Our target was the prefoldin subunit beta from Candidatus Pacearchaeota, possibly a single domain of it. Prefoldin is a chaperone that holds unfolded proteins and passes them on for folding.

Target sequence: MDQEKIQELQVLERNLQNFSMQRQAFQMELNEAENALNEIKNSSSDIYKMTGTIMIKADKEKTVKELEEKKKLLEMRISSIEKQESLVSSNAEKIRKEIEKDKK

The binder was a nanobody, a single antibody domain that reaches its target mainly through three loops, CDR1, CDR2 and CDR3. We numbered both chains sequentially, as shown.

Starting binder sequence: QVQLAESGGGLVQPGGSLRLSCSASGGYFSAIRMGWYRQAPGKQRELVASINIVGPGDTNYADSVKGRFTISRDNVEKRVYLEMNNLKPEDTAVYYCNARSVLSDYWGQGTQVTVSS

Computed backbone of the complex, before any changes:
């Protein structure tokens, strides 16, 4: 009875952990893009891009545009994951309350 | 096993500022919400501030601290901060970090905050 609900909570916790790991990975990418944008903004020097094992001089304006587009995409992906996290946590709360209600 | 570590407490004069930090470590741990509670001698433990760790990061504050305290979360690590400004003698208490997961609640050992002339 409560064993099935406890097992369901364990599945939901694992799912939540998986979503959290995905969000953390995208957040790290977003932080890196934001740091790169700040470095470009604060410097008048030429910028260079790692391509494989070599450094190639990069177009500043094009690089800023690409970073801004990447930032926007990452923000959308993070928002989507946050919605999934909210759904999973809401379901888990309902089940936990059912278990506490059913105690004799 | 999951452990919560608080830091940043201490003695400060009225009007001063402190910043508390709490980090979670150990085991598999998926916090839904983290926050700060405080307990003064002879009083019940009360919520100070909390923030969702999952989802959009909604916050909640006790009325007595609104506008003076700010809770925030690290975007990546399971860590929360409480920035306390314009501290008053009535803020004197042991401040406890709390983390709520799907299955359990976790508490830190507490850090003393003393606001005194």
């Amino acid at each position: 009875m409560d064993q099935e609900k406890i097992q369901e909570l364990q599945v939901l916790e694992r799912n939540l952990q998986n979503f959290s790991m995905q969000r953390q990975a995208f957040q790290m990418e977003l932080n890196e893009a934001e740091n790169a944008l700040n470095e470009i903004k604060n410097s008048s020097s030429d910028i260079y891009k790692m391509t494989g094992t070599i450094m190639i001089k990069a177009d500043k304006e094009k690089t800023v545009k690409e970073l801004e587009e990447k930032k926007k995409l990452l923000e959308m992906r993070i928002s989507s994951i946050e919605k999934q996290e909210s759904l999973v946590s809401s379901n888990a709360e309902k089940i936990r309350k059912e278990i506490e209600k059913d105690k004799k | 096993q999951v452990q919560l570590a608080e830091s940043g407490g201490g003695l400060v004069q009225p009007g001063g500022s402190l910043r508390l930090s709490c980090s979670a470590s150990g085991g598999y741990f998926s916090a839904i919400r983290m926050g700060w509670y405080r307990q003064a001698p002879g009083k019940q433990r009360e919520l100070v501030a909390s923030i969702n760790i999952v989802g959009p990061g909604d916050t909640n504050y006790a009325d007595s601290v609104k506008g003076r305290f700010t809770i925030s979360r690290d975007n990546v690590e399971k860590r929360v901060y409480l920035e306390m400004n314009n501290l008053k003698p009535e803020d004197t208490a042991v401040y406890y970090c709390n983390a709520r997961s799907v299955l359990s609640d976790y508490w830190g050992q507490g850090t003393q905050v003393t606001v005194s002339s």

The site lay on two helical stretches of the target, one running from Ile6 to Asn31 and the other from Glu82 to Glu100. It offered greasy patches, such as target Leu9, Leu16 and Ala92, among many charged residues, including target Glu13, Arg23, Glu93 and Arg96. Every structure and every effect on binding described here was computed; nothing was measured at the bench.

Each variant changed two binder residues at once, so an outcome belonged to the pair. The reference was always the best design so far, and at the outset it was the starting binder.

## Variant 1: Val54→Ala and Ser104→Asp

This variant trimmed a CDR2 side chain and placed an acid in CDR3. It outperformed the reference in silico by a large margin, and both substitutions were carried forward. Val54 had touched target Leu16 and Glu85; Ala54 kept only Leu16. Ser104 had sat loosely near target Arg96, and Asp104 showed no steady contact. Binder Ile32 also lost Leu16. The contacts therefore did not explain the gain, though a negative charge near Arg96 may have helped.

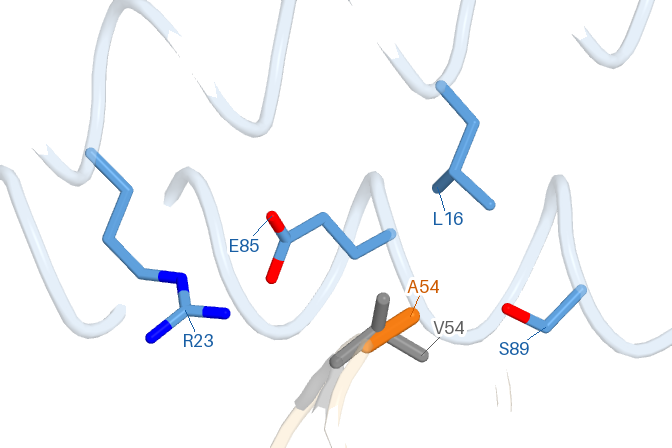
Close-up of Val54→Ala with target Leu16, Arg23, Glu85 and Ser89; the old side chain is gray, the new one orange and the target blue. Each close-up shows one of several predicted models, with close polar atoms joined by dashes; the discussion ignores those that don't recur across predictions.

## Variant 2: Phe29→Gly and Pro56→Ser

Here one substitution fell in CDR1 and the other in CDR2. Predicted affinity decreased sharply, so the reference stood. Phe29 had made only slight contact with target Glu13 and Gln17, and Gly29 was just as marginal, near Gln17 and Ser20. Pro56 had rested against target Glu82, whereas Ser56 only grazed Glu82 and Ser86. Ile32 and Arg100 gained contacts with Glu93 and Arg96, while Asn75 lost Gln27. The smaller, more polar Ser56 may have filled its spot less well, but the pair could not be separated.

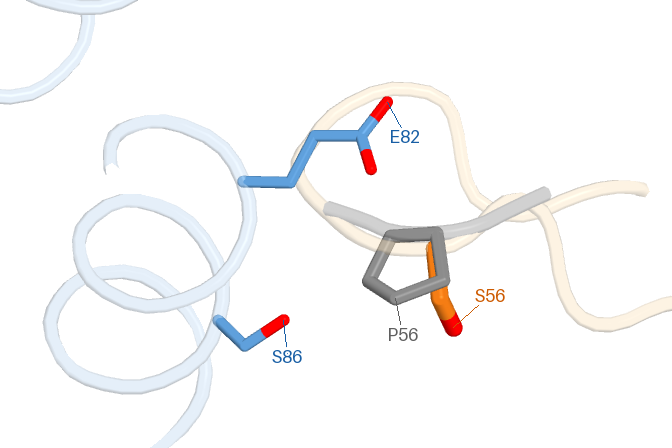
Close-up of Pro56→Ser with target Glu82 and Ser86.

## Variant 3: Ser30→Arg and Ile53→Met

The next pair put a long, charged side chain in CDR1 and a flexible one in CDR2. It underperformed the reference by a wide margin in silico, and neither substitution was kept. In the reference, the Ser30 side chain hydrogen-bonded to the backbone of target Gln17 and touched Leu16, while the Ile53 backbone hydrogen-bonded to target Arg23. The model found no reliable placement for the variant, so its new contacts could not be read. Arg30 was perhaps too large for a place that had suited a small serine.

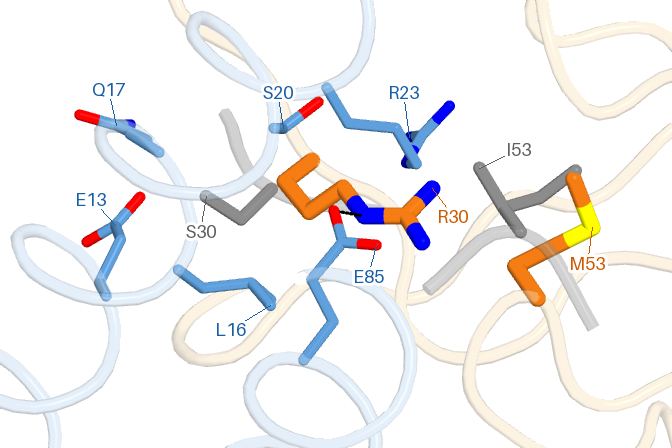
Close-up of Ser30→Arg and Ile53→Met with target Glu13, Leu16, Gln17, Ser20, Arg23 and Glu85.

## Variant 4: Ile32→Asn and Asp104→Gln

This time a greasy CDR1 residue became polar, and the acid at position 104 became a neutral amide. The predicted loss was large, and the reference was unchanged. Ile32 had lain against target Ser89; Asp104 had no steady partner. With Asn32 and Gln104 in place, the modelled binding position was no longer trustworthy. A plausible reason was that polar Asn32 gave up the greasy surface of isoleucine, though the loss of charge at 104 could also have contributed.

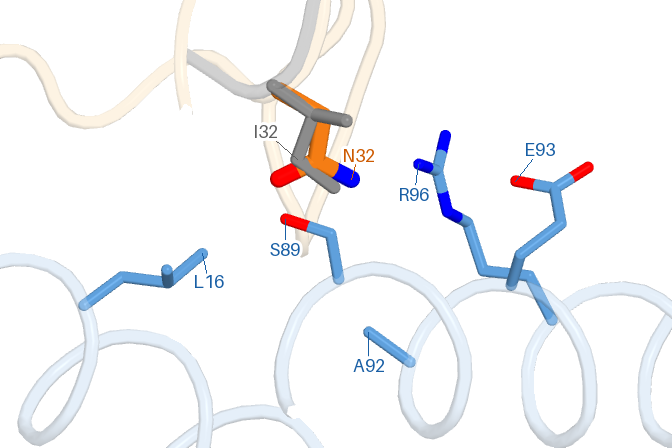
Close-up of Ile32→Asn with target Leu16, Ser89, Ala92, Glu93 and Arg96.

## Variant 5: Val102→Tyr and Asp105→Arg

Both substitutions were in CDR3, one adding an aromatic ring and the other reversing a charge. In silico, the variant fell far short of the reference and was set aside. Val102 had nestled against target Leu9, Glu13 and Ala92, while Asp105 had made no steady contact. No dependable arrangement emerged for Tyr102 or Arg105. Tyrosine is much bulkier than valine, which may have upset a close fit, but Arg105 could not be cleared of blame.

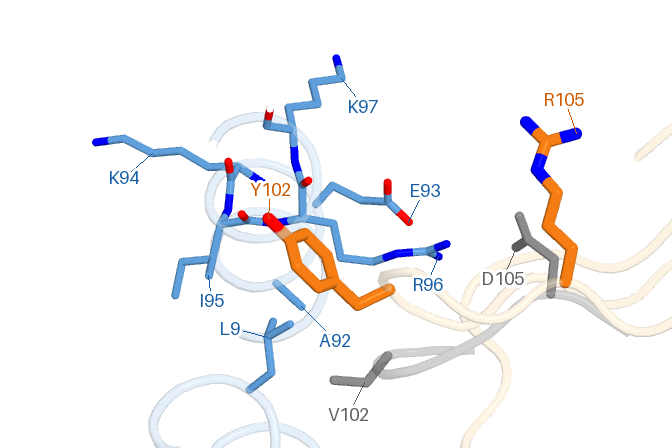
Close-up of Val102→Tyr and Asp105→Arg, laid onto the earlier design's pose, with target Leu9, Ala92, Glu93, Lys94, Ile95, Arg96 and Lys97.

## Variant 6: Phe29→Met and Leu103→Ile

This pair swapped greasy residues for other greasy residues, in CDR1 and CDR3. Predicted affinity was essentially level with the reference, so the substitutions were not carried forward. Leu103 had touched target Leu9, Gln10 and Glu13; Ile103 kept the last two. Met29 lost the slight contacts of Phe29. Elsewhere, Lys78 gained a hydrogen bond to Ser20 and Arg100 a contact with Arg96, while Pro56 lost Glu82 and Val102 lost Ala92. Isoleucine's similar size and greasiness may account for the small net change.

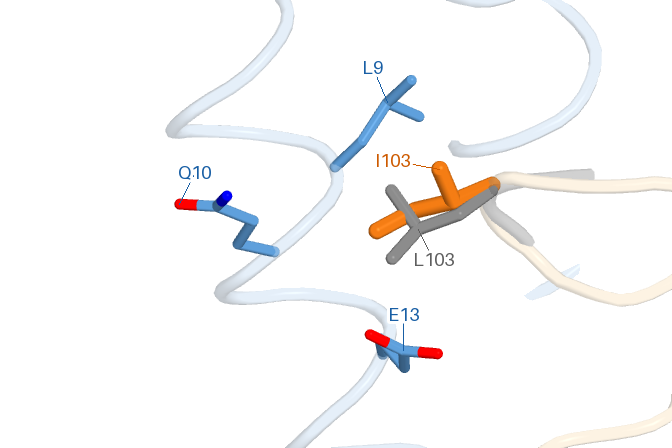
Close-up of Leu103→Ile with target Leu9, Gln10 and Glu13.

## Variant 7: Phe29→Gly and Ile32→Leu

Gly29 returned here, now paired with a leucine at position 32. The variant outperformed the reference in silico, a plain gain, and both substitutions joined Ala54 and Asp104 in the new reference. Ile32 had touched only target Ser89, whereas Leu32 reached Ser89, Ala92 and Glu93. Gly29 stayed marginal, near Leu16, Gln17 and Ser20. Arg100 gained a salt bridge with Glu100 and contact with Glu93, and the Gly55 backbone gained a hydrogen bond to Arg23; Asn75 lost Gln27. The broader greasy contact of Leu32 probably helped, although Gly29's share remained unknown.

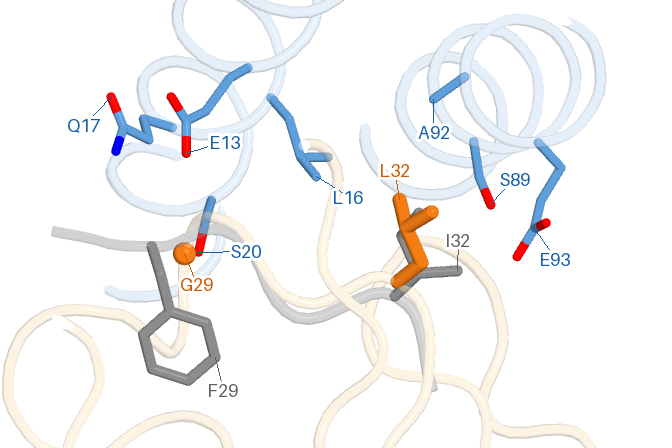
Close-up of Ile32→Leu and Phe29→Gly with target Glu13, Leu16, Gln17, Ser20, Ser89, Ala92 and Glu93.

## Variant 8: Gly29→Ser and Gly55→Thr

Two glycines, one in CDR1 and one in CDR2, received side chains. The variant underperformed badly in silico, leaving the reference as it was. The Gly55 backbone had hydrogen-bonded to target Arg23 and Glu85; Thr55 hydrogen-bonded to Ser86 instead. Ser29 remained peripheral. Ser30 lost its hydrogen bonds to Glu13 and Gln17, and Ile53 lost its backbone bond to Arg23, outweighing small gains by Ala54 and Asn75. The added bulk of Thr55 may have disturbed this backbone-led contact.

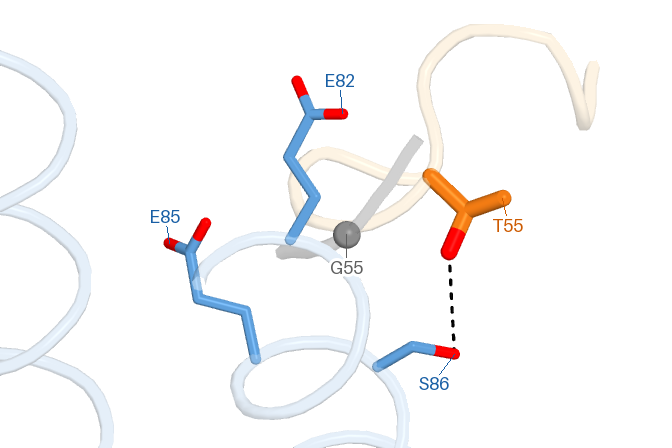
Close-up of Gly55→Thr with target Glu82, Glu85 and Ser86.

## Variant 9: Gly55→Met and Val102→Pro

Position 55 now took a long side chain, while proline entered CDR3. Predicted affinity dropped heavily, and the reference held. Two contacts were at stake: the Gly55 backbone's hydrogen bonds to target Arg23 and Glu85, and Val102's greasy contact with Leu9 and Glu13. The model could not place the altered loops with confidence. Methionine's size was one likely problem at a position that had held glycine, but Pro102 may have done as much harm.

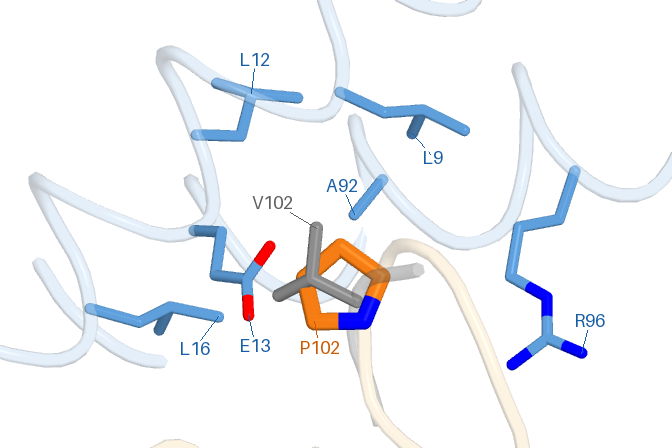
Close-up of Val102→Pro with target Leu9, Leu12, Glu13, Leu16, Ala92 and Arg96.

## Variant 10: Leu32→Val and Leu103→Phe

One leucine was shortened and another was exchanged for an aromatic residue. The result was far below the reference in silico, so both leucines stayed. Leu32 had covered target Ser89, Ala92 and Glu93; Leu103 had covered Leu9, Gln10 and Glu13. The variant's predicted pose was too uncertain to show what replaced those contacts. Both new side chains were greasy, so size was the likelier issue: valine was smaller and phenylalanine larger.

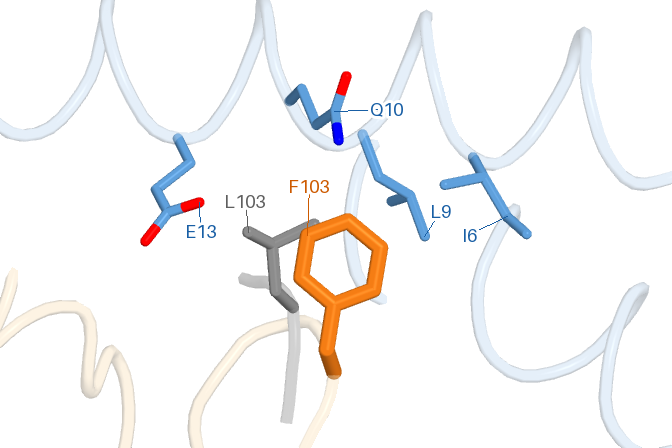
Close-up of Leu103→Phe with target Ile6, Leu9, Gln10 and Glu13.

## Variant 11: Pro56→Ser and Asp104→Thr

Ser56 came back with a different partner, a neutral threonine in CDR3. Again the predicted loss was large, and neither substitution was adopted. Pro56's contact with target Glu82 faded to a light touch on Glu82 and Ser86. The Asp104 backbone had hydrogen-bonded to Arg96, and Thr104 only brushed that residue. Ser30 lost its bond to Gln17, and Leu103 lost Gln10. Losing the negative charge beside Arg96 may have mattered, as may losing the proline.

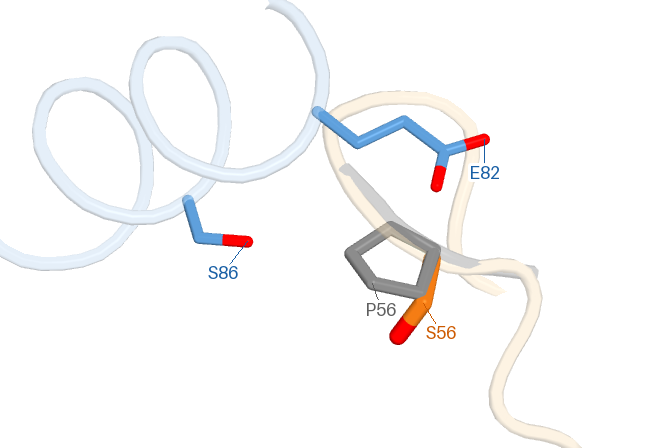
Close-up of Pro56→Ser with target Glu82 and Ser86.

## Variant 12: Ile53→Arg and Asp105→Val

This pair added a positive charge in CDR2 and removed a negative one from CDR3. It trailed the reference by a wide margin in silico and was dropped. The Ile53 backbone had hydrogen-bonded to target Arg23. Asp105 now formed a salt bridge with Arg96, despite having Glu100's like charge nearby. No firm pose was predicted for the variant. Uncharged Val105 could not have kept that salt bridge, which offered a partial explanation.

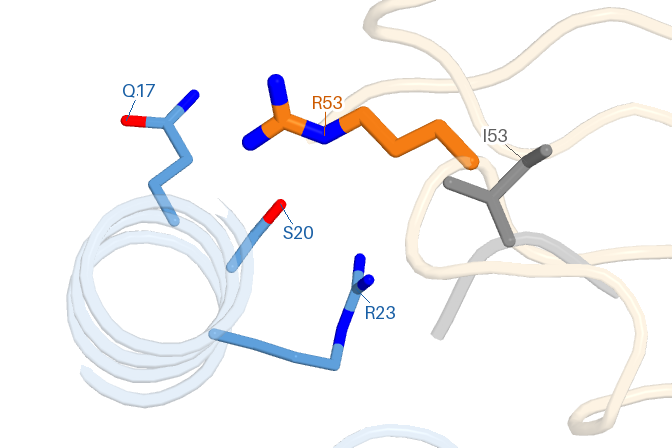
Close-up of Ile53→Arg with target Gln17, Ser20 and Arg23.

## Variant 13: Gly29→Ser and Leu32→Ser

Two serines entered CDR1. Predicted affinity decreased greatly, and the reference remained in place. Gly29 had touched the target only lightly, but Leu32 had covered Ser89, Ala92 and Glu93. The variant gave no binding position worth interpreting. Ser32 was small and polar, so it probably could not replace leucine's greasy contact.

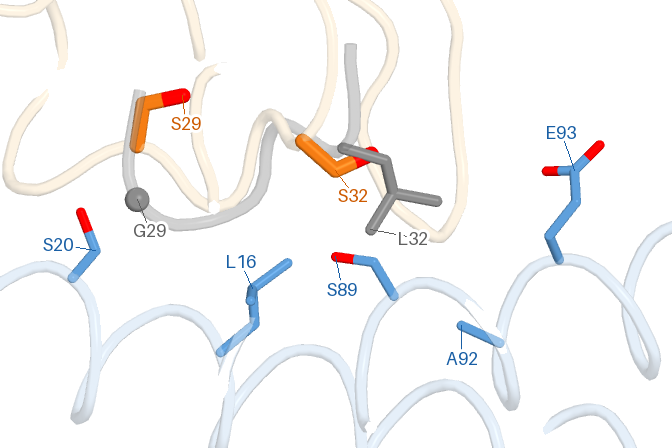
Close-up of Leu32→Ser and Gly29→Ser with target Leu16, Ser20, Ser89, Ala92 and Glu93.

## Variant 14: Leu32→Tyr and Arg100→Gln

Here an aromatic residue replaced Leu32, and a neutral side chain replaced a charged one in CDR3. The variant underperformed by a large margin in silico, so nothing changed in the reference. Arg100 had formed salt bridges with target Glu93 and Glu100, even with the like charge of Arg96 close by. The new pose was unreliable. Gln100 carried no charge and could not have preserved the salt bridges, though Tyr32 may also have cost something.

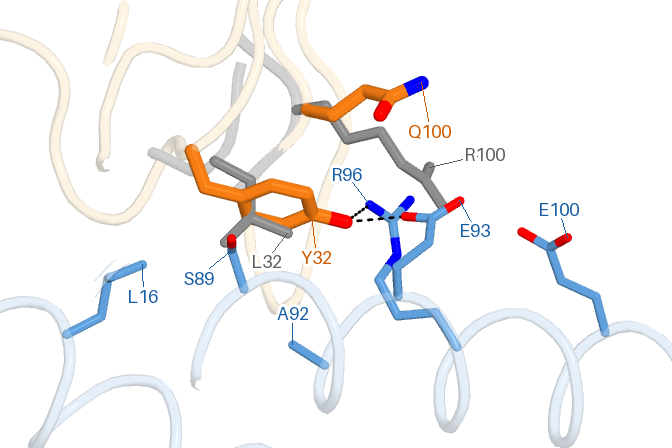
Close-up of Leu32→Tyr and Arg100→Gln with target Leu16, Ser89, Ala92, Glu93, Arg96 and Glu100.

## Variant 15: Arg100→Lys and Leu103→Val

Both CDR3 substitutions were conservative: one kept the positive charge, the other kept a greasy side chain. Even so, the predicted decrease was large, and the reference survived. At stake were Arg100's salt bridges to target Glu93 and Glu100 and Leu103's contact with Leu9, Gln10 and Glu13. Since the model did not settle on a pose, those contacts could not be followed. Valine's smaller size may have weakened the greasy contact; charge alone did not explain the result.

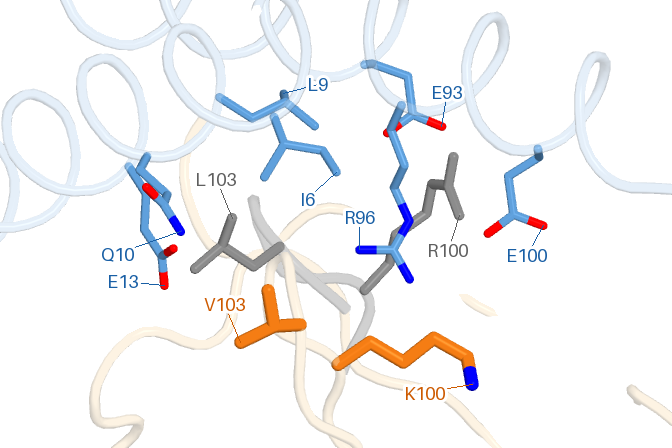
Close-up of Arg100→Lys and Leu103→Val with target Ile6, Leu9, Gln10, Glu13, Glu93, Arg96 and Glu100.

## Variant 16: Ser30→Asn and Arg100→Lys

Lys100 reappeared, this time beside a larger polar residue in CDR1. Once more the variant ranked far below the reference in silico, and neither substitution was retained. Ser30 had hydrogen-bonded to target Glu13 and Gln17, and Arg100 had bridged Glu93 and Glu100. No convincing placement emerged for the new pair. Asn30 could still form hydrogen bonds, so its extra size was a possible fault, but Lys100 was equally suspect.

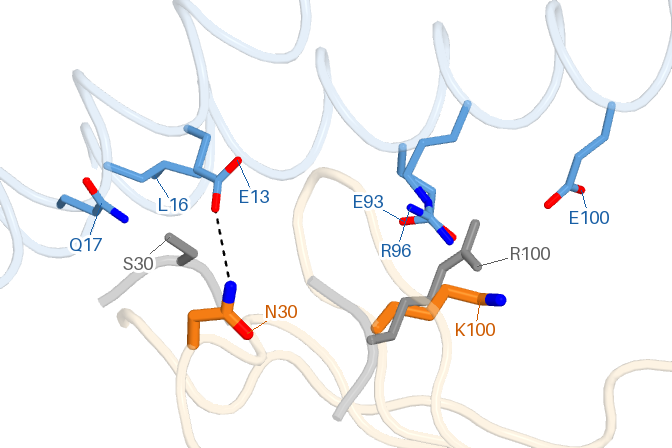
Close-up of Arg100→Lys and Ser30→Asn with target Glu13, Leu16, Gln17, Glu93, Arg96 and Glu100.

## Variant 17: Leu103→Ala and Asp104→Leu

Neighboring CDR3 residues changed together, one losing bulk and the other losing charge. Predicted affinity fell far below that of the reference. Leu103 had touched target Leu9, Gln10 and Glu13, while the Asp104 backbone had hydrogen-bonded to Arg96. The variant's pose could not be trusted. Ala103 was probably too small to cover the same greasy surface, though Leu104 may have contributed to the loss.

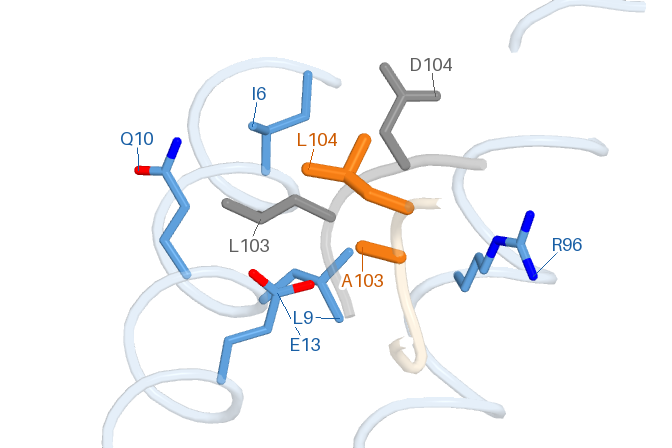
Close-up of Leu103→Ala and Asp104→Leu with target Ile6, Leu9, Gln10, Glu13 and Arg96.

## The design that stood at the end

The overall best was variant 7, which combined Phe29→Gly, Ile32→Leu, Val54→Ala and Ser104→Asp. It far outperformed the starting binder in silico, with a predicted interface of moderate confidence.

Final binder sequence: QVQLAESGGGLVQPGGSLRLSCSASGGYGSALRMGWYRQAPGKQRELVASINIAGPGDTNYADSVKGRFTISRDNVEKRVYLEMNNLKPEDTAVYYCNARSVLDDYWGQGTQVTVSS

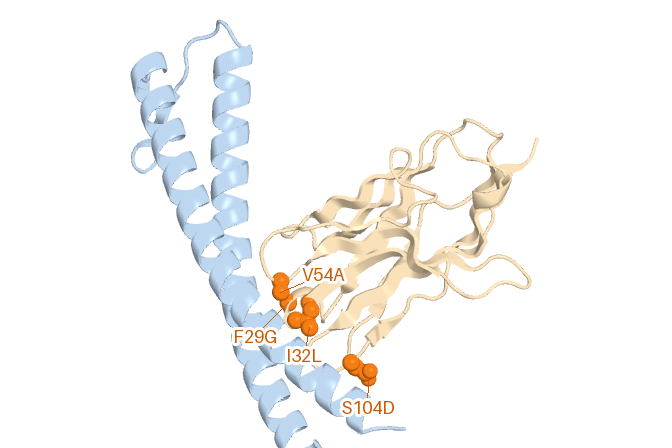
The whole final complex, with the target pale blue, the binder pale orange and the side chains that differ from the start shown as orange spheres.

## What this target wanted from a binder

The predictions favored greasy side chains of the right size where the binder met the two helices. Position 32 did best with leucine, while asparagine, valine, serine and tyrosine all appeared in losing pairs. Position 103 favored leucine. Isoleucine came out about level, but valine, phenylalanine and alanine accompanied large losses. Valine was the best choice seen at 102, ahead of tyrosine and proline.

Charge had to match its surroundings. Arg100 faced target Glu93 and Glu100, and neither glutamine nor lysine replaced it successfully. Acids at 104 and 105 suited the neighborhood of target Arg96; every replacement tried there, once the acid was in place, belonged to a losing pair.

CDR2 favored restraint: glycine at 55, whose backbone made the contacts, isoleucine at 53, proline at 56 and probably alanine at 54. Ser56 failed with two different partners. In CDR1, small Ser30 was preferred to arginine or asparagine. Position 29 looked more tolerant, since glycine appeared in the best design and methionine in a neutral pair, though serine appeared only in losing ones.

The predictions therefore advised against bulk at 55, polar residues at 32 and loss of charge at 100. Because substitutions always came in pairs, each of these lessons remained a strong hint, not an isolated effect.